# Reading an antibody interface on a HicB-like antitoxin domain

A histidine stands on a β-strand in the middle of this binding site, with small hydrophobic residues and acidic side chains around it. It belongs to the target, a HicB-like antitoxin domain-containing protein from Alphaproteobacteria, and the binder is an antibody Fv. Every structure and binding outcome here is a computed prediction, with nothing measured at the bench.

Target sequence: MKRRYPAIIDREGAVFGIHFPDFPGCVSVGSSVEEAIDNGAEALSGHIALMTADRDPLPAATPLERIERDPEIDIVLATLVEVVVPGPVKRINVTLDESLIEEIDAVAKNRSGFLANAARAALGRHRKEA

Starting Fv: VH: EVKLLESGPGLVQPSQTLSLTCTVSGFSLEYYGVSWVRQPPGKGLEWIAAINGQGVKHYNSALKSRLSINRDTSKSQVFLKMNSLQTEDTAIYFCTRLLFPGQISYWGPGTMVTVSS VL: DIQMTQSPPSLSASLGDKVTITCQASQDGRYAYAWYQQKPGKAPRQLIRYALMRFLGTPSRFSGSGSGRDFSFSISNVASEDIASYYCLQYGVGLTFGAGTKLEIK

In silico complex, binder last:
């Protein structure tokens, strides 16, 4: 499923930042507007995957026209970024090395969320290489 | 002009409940979040709790069992309650306006709360 | 929760020096880090966002760098008005301030 969320791109010198008002910890930077948007979209996809894995509800999108401009930053673009929201889940059984499972459990809130994120990252690298 | 002003009791006894009020002007609580940050004397900043423009509440996990944040949008007020006070809760308490968590651009002057017998 | 280890806890510098303050996060927060200045008796003031980008009112002698877990904040050409405490903040998962660094001028 696809959703659109507002994003704010700002600049300082040759560096561009991006943040998502509806996802407070989701930020990135780039050397151009396009790179900041690409990096931001990747960050947002990862952020949503973690929220979904933790069963946290996704926020409603703030209308782009309601977003207040911060006078202390140089905003160069406000736009919508499209993200794929994970669909219905299926239960599957997998076999993993026991020590790997222990490593996952040591850092993750749940195994399924960790594994889903890892699989998406690997698929992303595969598409880039193809 | 964006302004925030904290008010509260100043002196409170251990085990009692702290009640703080943040009165805001120059913006609507329906659109902007407010958070509470405290600073013990001579020590660093500690974030406590927040309530966003949609009314969603967030708490510092180490303090969550003792905290409640609420608001009255018609009165432009945000309320913080902290029960089971200890002497370690002695601090200046600030309310702040958030655009997003990493950009705390407006702070109140803070109110001193002393927890002592 | 994410822990933030800020060092050093205090610095003493001469006018014109370059000083550097570091923060280490217990988890990778990418660029979700900020730096704040608090002068004595005042509320904190924002300086740096996204780990490395200055706000419009931030003097150019202030800079931030790093990503992931390791971050630094530097003041070049330290001036008397820089006497303050400095705090890092992570905002990737909740909000956590570093313990602070007090800067004094000799």
């Amino acid at each position: 499923m696809k959703r659109r969320y507002p994003a704010i791109i700002d600049r300082e010198g040759a560096v561009f930042g991006i943040h998502f008002p509806d996802f407070p910890g989701c930020v990135s930077v780039g050397s151009s507007v396009e790179e900041a948007i690409d990096n931001g979209a990747e960050a947002l996809s990862g952020h949503i995957a973690l929220m979904t894995a933790d069963r946290d509800p996704l926020p409603a999108a703030t209308p782009l026209e309601r977003i207040e401009r911060d006078p202390e930053i140089d905003i160069v673009l406000a736009t919508l970024v499209e993200v794929v929201v994970p669909g219905p889940v299926k239960r599957i059984n997998v076999t993993l090395d026991e020590s790997l499972i222990e490593e996952i459990d040591a850092v993750a809130k749940n195994r399924s969320g960790f594994l889903a994120n890892a699989a998406r990252a690997a698929l992303g690298r595969h598409r880039k290489e193809a | 002009e964006v302004k925030l002003l904290e008010s509260g009791p100043g002196l409170v006894q251990p085990s009692q409940t702290l009640s703080l009020t943040c009165t805001v002007s120059g913006f609507s609580l329906e659109y902007y979040g407010v958070s509470w940050v405290r600073q013990p004397p001579g020590k660093g900043l500690e974030w406590i709790a927040a309530i966003n423009g949609q009314g969603v509440k967030h708490y510092n996990s180490a303090l969550k069992s003792r905290l409640s944040i609420n608001r009255d949008t018609s009165k432009s007020q945000v309320f913080l309650k902290m029960n089971s006070l200890q002497t370690e809760d002695t601090a200046i308490y600030f309310c702040t306006r958030l655009l997003f968590p990493g950009q705390i651009s407006y702070w109140g002057p803070g109110t001193m709360v002393t927890v002592s017998s | 929760d994410i822990q933030m280890t800020q060092s050093p806890p205090s610095l003493s510098a001469s006018l014109g020096d370059k000083v550097t303050i570091t923060c280490q996060a217990s988890q990778d927060g990418r660029y979700a880090y900020a730096w704040y200045q608090q002068k004595p008796g005042k509320a904190p003031r924002q300086l740096i966002r996204y780990a490395l980008m200055r706000f419009l009112g931030t003097p150019s002698r202030f800079s931030g760098s790093g990503s992931g877990r390791d971050f630094s904040f530097s003041i070049s050409n330290v001036a008397s008005e820089d006497i303050a405490s400095y705090y890092c903040l992570q905002y990737g998962v909740g909000l956590t301030f570093g313990a602070g660094t007090k800067l004094e001028i000799k």

Numbering runs sequentially along each chain. Binder residues are labelled heavy-chain or light-chain, and all others, such as the central His19, are the target's. Each variant is built on the template, meaning the best design so far.

## CDR-H3 and the light-chain face on the strands

Here heavy-chain R97I and L99V are examined with light-chain R49S and Y91I. Predicted binding is greatly diminished, and no reliable complex emerges. In the template, light-chain Arg49, a framework residue, forms a salt bridge with Asp10 that serine cannot reproduce. Heavy-chain Leu99 rests on Asp70 and light-chain Tyr91 on Val27, while heavy-chain Arg97 has no steady partner. The lost charge pair is a plausible cause, though these mutations cannot be separated.

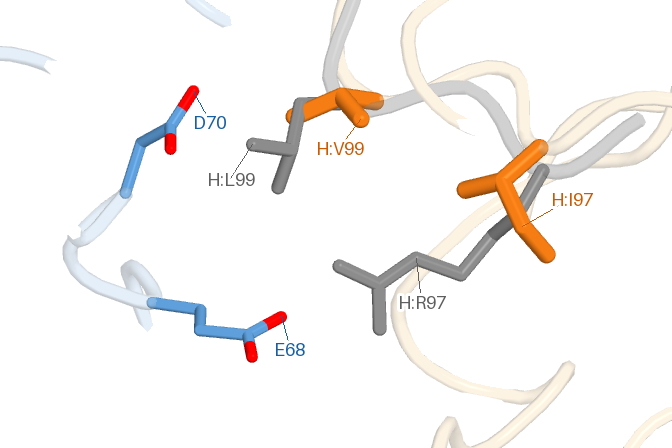
Heavy-chain L99V and R97I, overlaid on the template's pose near Glu68 and Asp70, with old side chains gray, new ones orange and target residues blue. Only one of the repeated predictions is pictured each time, with dashes for its possible hydrogen bonds; some don't hold up in repeat predictions, and the text doesn't count them.

It seems that light-chain A32H, L52W, M53F and L56T, placed in the template, are highly unfavorable to predicted binding. The variant finds no dependable pose, so we reason from the old contacts. In CDR-L2, light-chain Met53 lies across Asp10 to Glu12 and Val15 to Gly17, and light-chain Leu52 covers Val15. A flexible methionine can follow such a surface, whereas neighboring aromatic rings may crowd it.

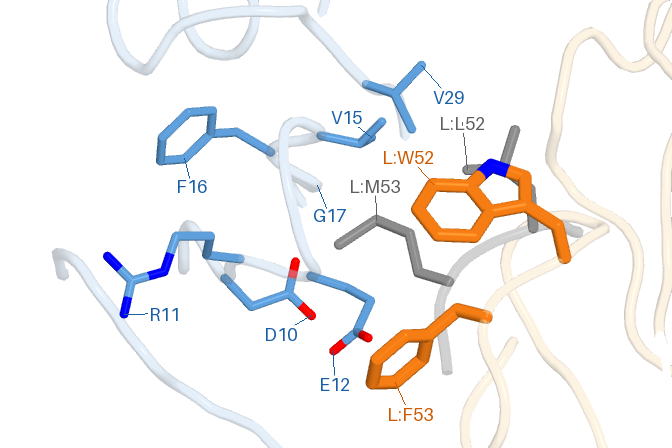
Light-chain M53F and L52W beside Asp10 to Glu12, Val15 to Gly17 and Val29.

For light-chain Y31W, M53V, Y91Q and G92S, the prediction is strongly unfavorable. Again the binder cannot be placed with confidence. Short, branched valine probably cannot span the surface that light-chain Met53 covers. However, the variant also replaces light-chain Tyr31 and Tyr91, whose rings lie along Val27 to Val29, so the damage may be shared.

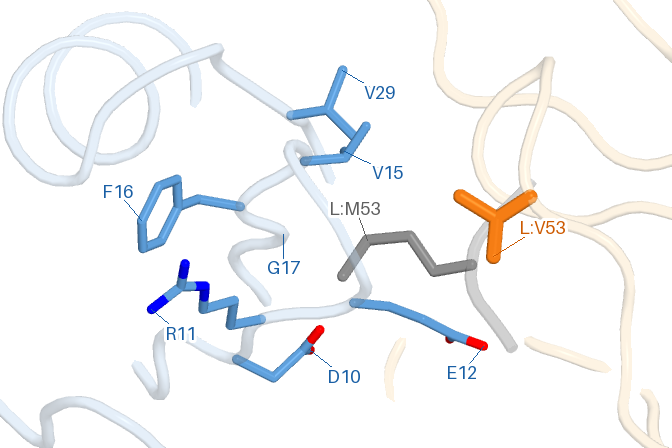
Light-chain M53V with Asp10 to Glu12, Val15 to Gly17 and Val29.

## CDR-L2, CDR-H1 and the acidic residues

There is reason to expect that heavy-chain Y32N with light-chain Y31R, R54E and L56S makes binding weaker. Heavy-chain Asn32 preserves the tyrosine's hydrogen bond to Glu68, and light-chain Arg31 still reaches Val29, though not Ser28. The larger changes are in CDR-L2. Light-chain Glu54 replaces a salt bridge to Glu12 with a like charge that only grazes it, and light-chain Ser56 loses the backbone hydrogen bond to Glu72 and the packing against Ile73. These losses probably loosen the loop's hold.

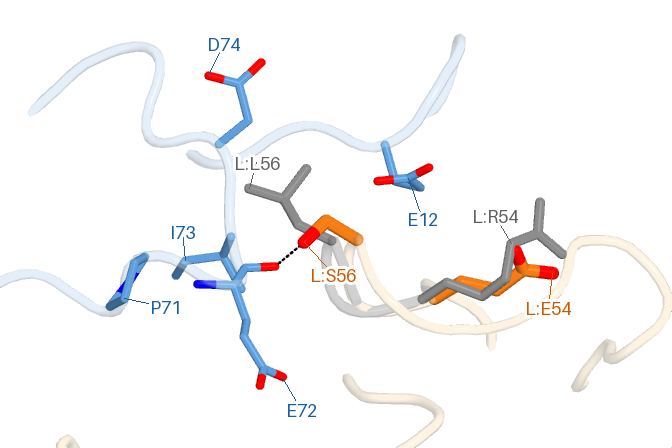
Light-chain L56S and R54E near Glu12, Glu72 and Ile73.

Here heavy-chain Y31E is examined with light-chain R49K, M53N and Y91V. Modelled binding is sharply diminished. Light-chain Lys49 keeps the Asp10 salt bridge but leaves Ile73, light-chain Asn53 retains only Val15 from the methionine's broad footprint, and light-chain Val91 meets Gly25 instead of Val27. Heavy-chain Glu31 gives up the tyrosine's contact with Arg66 and brings a negative charge close to Glu68. Several hydrogen bonds disappear elsewhere, and a new salt bridge from heavy-chain Arg97 to Asp70 apparently cannot compensate.

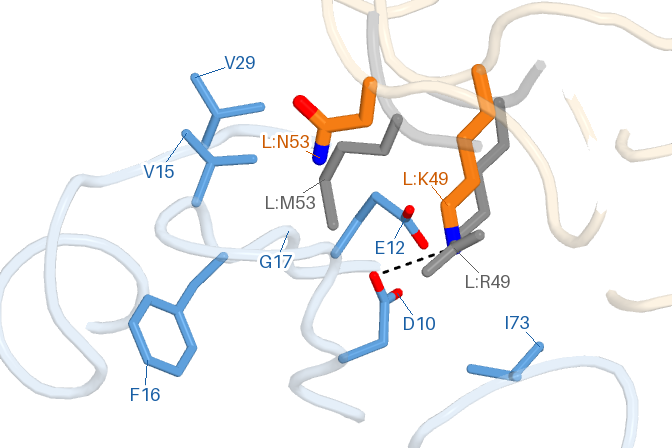
Light-chain M53N and R49K among Asp10, Glu12, Val15 and Ile73.

Placed in the template, heavy-chain Y31H and R97T with light-chain R54Y and L56I seem unfavorable to predicted binding. Light-chain Ile56 reproduces the leucine's contacts, and heavy-chain His31 adds a hydrogen bond to Glu68, one of several gained. Light-chain Tyr54 still lies against Glu12 but cannot form the salt bridge, and some light-chain packing on Ser28 and Glu72 is lost. The extra hydrogen bonds may be worth less than the charge pair and packing given up.

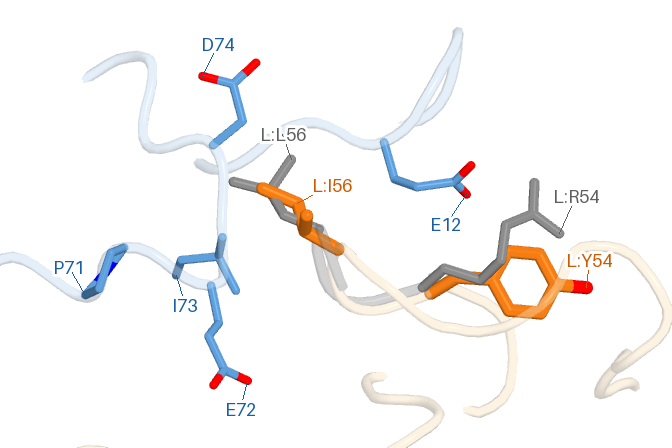
Light-chain L56I and R54Y near Glu12, Glu72 and Ile73.

For heavy-chain Y32I with light-chain A32V, M53W and G92L, the computed verdict is very unfavorable. No trustworthy pose is found. Heavy-chain Ile32 has no hydroxyl to offer Glu68, and the other mutations all add bulk, both at light-chain Met53 and where the small light-chain Ala32 and Gly92 skim Gly25. Crowding is a reasonable guess.

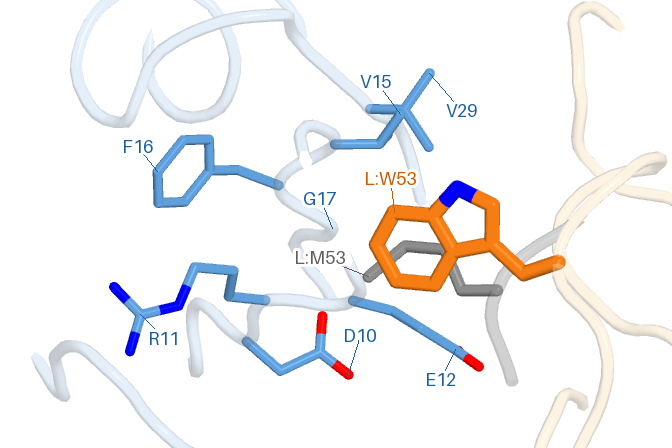
Light-chain M53W beside Asp10 to Glu12, Val15 to Gly17 and Val29.

## Around the target's His19 and its neighboring valines

There is reason to expect that light-chain Y31H alone makes binding neither stronger nor weaker. The smaller ring in CDR-L1 stays on Val29 while letting go of Ser28, which suggests that the full tyrosine is dispensable. The template stays as it is.

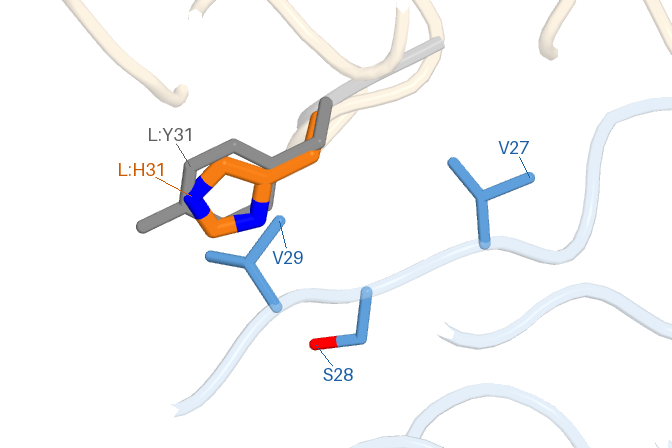
Light-chain Y31H next to Val27, Ser28 and Val29.

Here heavy-chain Q54K is examined with light-chain R49F, Y50T and R54Y. Predicted binding falls steeply, leaving no convincing complex. In the template, light-chain Tyr50 hydrogen-bonds to Asp10 and His19 while its ring covers Gly17, Val27 and Val29. Threonine is probably too short to do both jobs. The arginines that pair with Asp10 and Glu12 vanish as well, so the tyrosine's share is unknown. Heavy-chain Gln54 has only faint contact with Ala60 and Thr62 to lose.

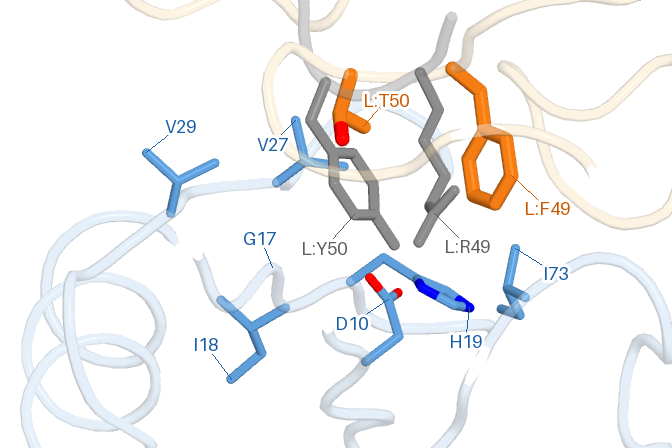
Light-chain Y50T and R49F, overlaid on the template's pose, with Asp10, His19, Val27, Val29 and Ile73.

It seems that heavy-chain F100H with light-chain A32F, L52K and G92H is highly unfavorable to modelled binding. Locally, little looks amiss: heavy-chain His100 keeps His19 and adds Val27, light-chain Phe32 also reaches Val27, and light-chain Lys52 stays on Val15. Elsewhere, however, light-chain Tyr50 loses its hydrogen bond to Asp10, and heavy-chain contacts rearrange. The added bulk may shift the whole Fv, although the contacts do not fully explain so large a drop.

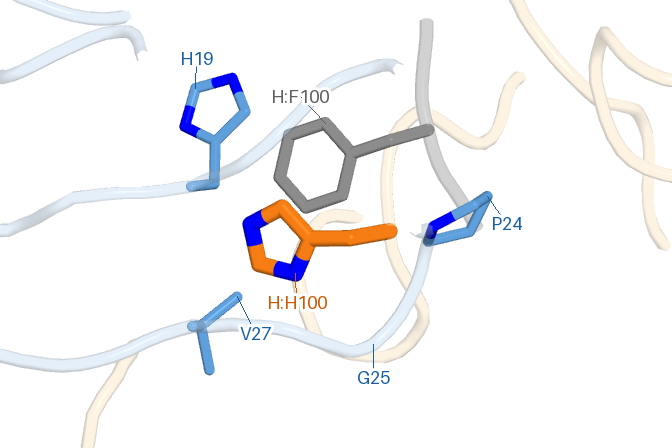
Heavy-chain F100H with His19, Pro24, Gly25 and Val27.

For light-chain L52I, the prediction is no appreciable effect. The side chain trades Val15 for Val29, exchanging one hydrophobic contact for a similar one. Heavy-chain Gln54 gains a hydrogen bond to the Ala60 backbone without evident benefit, and the starting Fv remains the template.

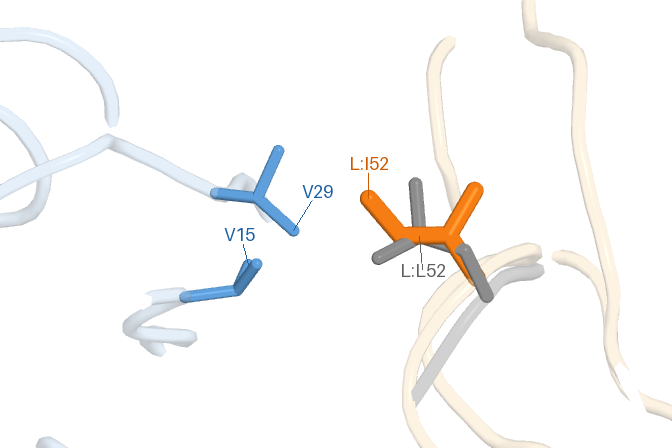
Light-chain L52I with Val15 and Val29.

## The CDR3 loops and the surface around the target's Gly25

There is reason to expect that heavy-chain P101S makes binding stronger. The proline in CDR-H3 leans on Pro24, whereas the serine lies against His19 and makes a backbone-to-backbone hydrogen bond with Gly25. Proline has no amide hydrogen and restricts the main chain, so replacing it plausibly allows this pairing. Nearby, heavy-chain Phe100 moves from His19 to Pro21 and heavy-chain Arg97 forms a salt bridge with Asp70, while heavy-chain Tyr32 loses its hydrogen bond to Glu68 and heavy-chain Leu99 leaves Asp70. Because the mutation stands alone, the net gain belongs to it. This variant becomes the template.

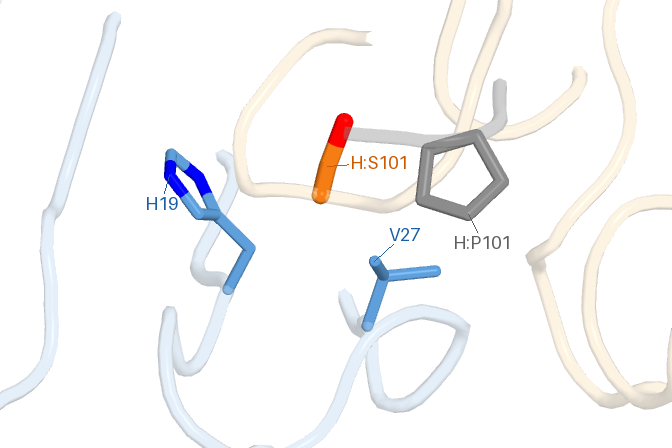
Heavy-chain P101S near His19 and Val27, with the previous binder overlaid on the new pose.

Here heavy-chain F100P is examined with light-chain Y31H, A51G and V93R. Predicted binding is enhanced, and all four mutations enter the template. Heavy-chain Pro100 keeps Pro21 and may stiffen CDR-H3, while heavy-chain Tyr31 takes over the phenylalanine's contact with Ile67. Light-chain His31 covers Ser28 and Val29 as the tyrosine does. Light-chain Gly51 has no steady contact, but the adjacent light-chain Leu52 settles onto Val15. In CDR-L3, light-chain Arg93 just reaches Leu50 and Asp54, perhaps adding some charge attraction. No single mutation can claim the credit.

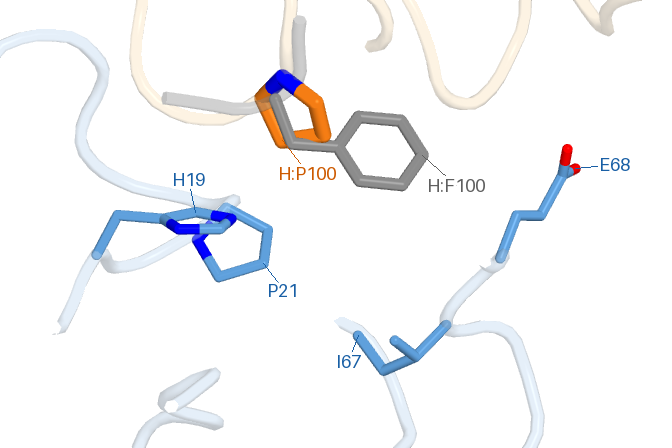
Heavy-chain F100P with His19, Pro21, Ile67 and Glu68.

It seems that light-chain A32V, L52D, F55L and R93Q, placed in this template, are very unfavorable to predicted binding. Light-chain Val32 adds Val27 to its contact with Gly25, but light-chain His31 comes away from Ser28 and Val29. Light-chain Asp52 leaves Val15, as might be expected of a charge on a hydrophobic patch. Light-chain Leu55 loses Ile73, light-chain Gln93 makes no lasting contact, and light-chain Gln46 drops its hydrogen bond to Glu72. These scattered losses probably add up, and the template is retained.

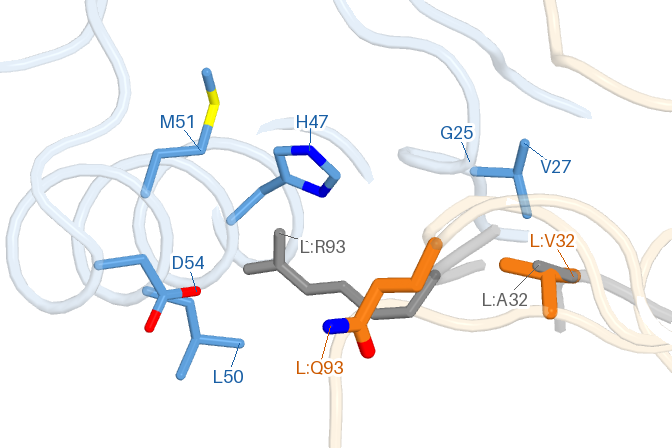
Light-chain A32V and R93Q with Gly25, Val27, Leu50 and Asp54.

## The interface as a whole

The best design by predicted binding carries heavy-chain F100P and P101S with light-chain Y31H, A51G and V93R, and its interface is modelled with confidence.

Final Fv: VH: EVKLLESGPGLVQPSQTLSLTCTVSGFSLEYYGVSWVRQPPGKGLEWIAAINGQGVKHYNSALKSRLSINRDTSKSQVFLKMNSLQTEDTAIYFCTRLLPSGQISYWGPGTMVTVSS VL: DIQMTQSPPSLSASLGDKVTITCQASQDGRHAYAWYQQKPGKAPRQLIRYGLMRFLGTPSRFSGSGSGRDFSFSISNVASEDIASYYCLQYGRGLTFGAGTKLEIK

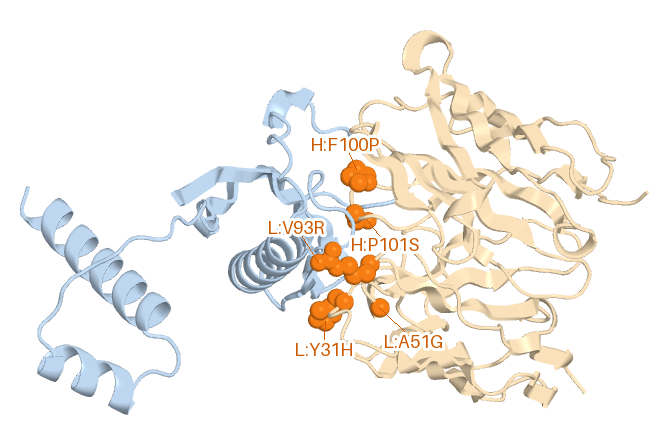
The whole final complex, with the target pale blue, the binder pale orange and side chains that differ from the start as orange spheres.

The predictions favor a binder anchored by CDR-L2 and the framework beside it. Light-chain Arg49 and Arg54 supply positive charges for Asp10 and Glu12, light-chain Tyr50 links Asp10 with His19, and slender light-chain Met53 lies across the strands. Hydrophobic side chains at light-chain positions 52, 55 and 56 suit the valines and the Glu72–Ile73 segment. Most of these preferences are inferred from grouped mutations. Single mutations show that light-chain position 31 accepts tyrosine or histidine, and light-chain position 52 leucine or isoleucine.

In CDR-H3, the predictions favor heavy-chain Ser101, whose backbone pairs with Gly25, and heavy-chain Arg97 facing Asp70, while a compact proline suffices at heavy-chain position 100. They argue against acidic side chains near Glu12, Glu68 or the valine patch, against added bulk at light-chain positions 32 and 92, and against exchanging light-chain Met53 for a short or aromatic residue.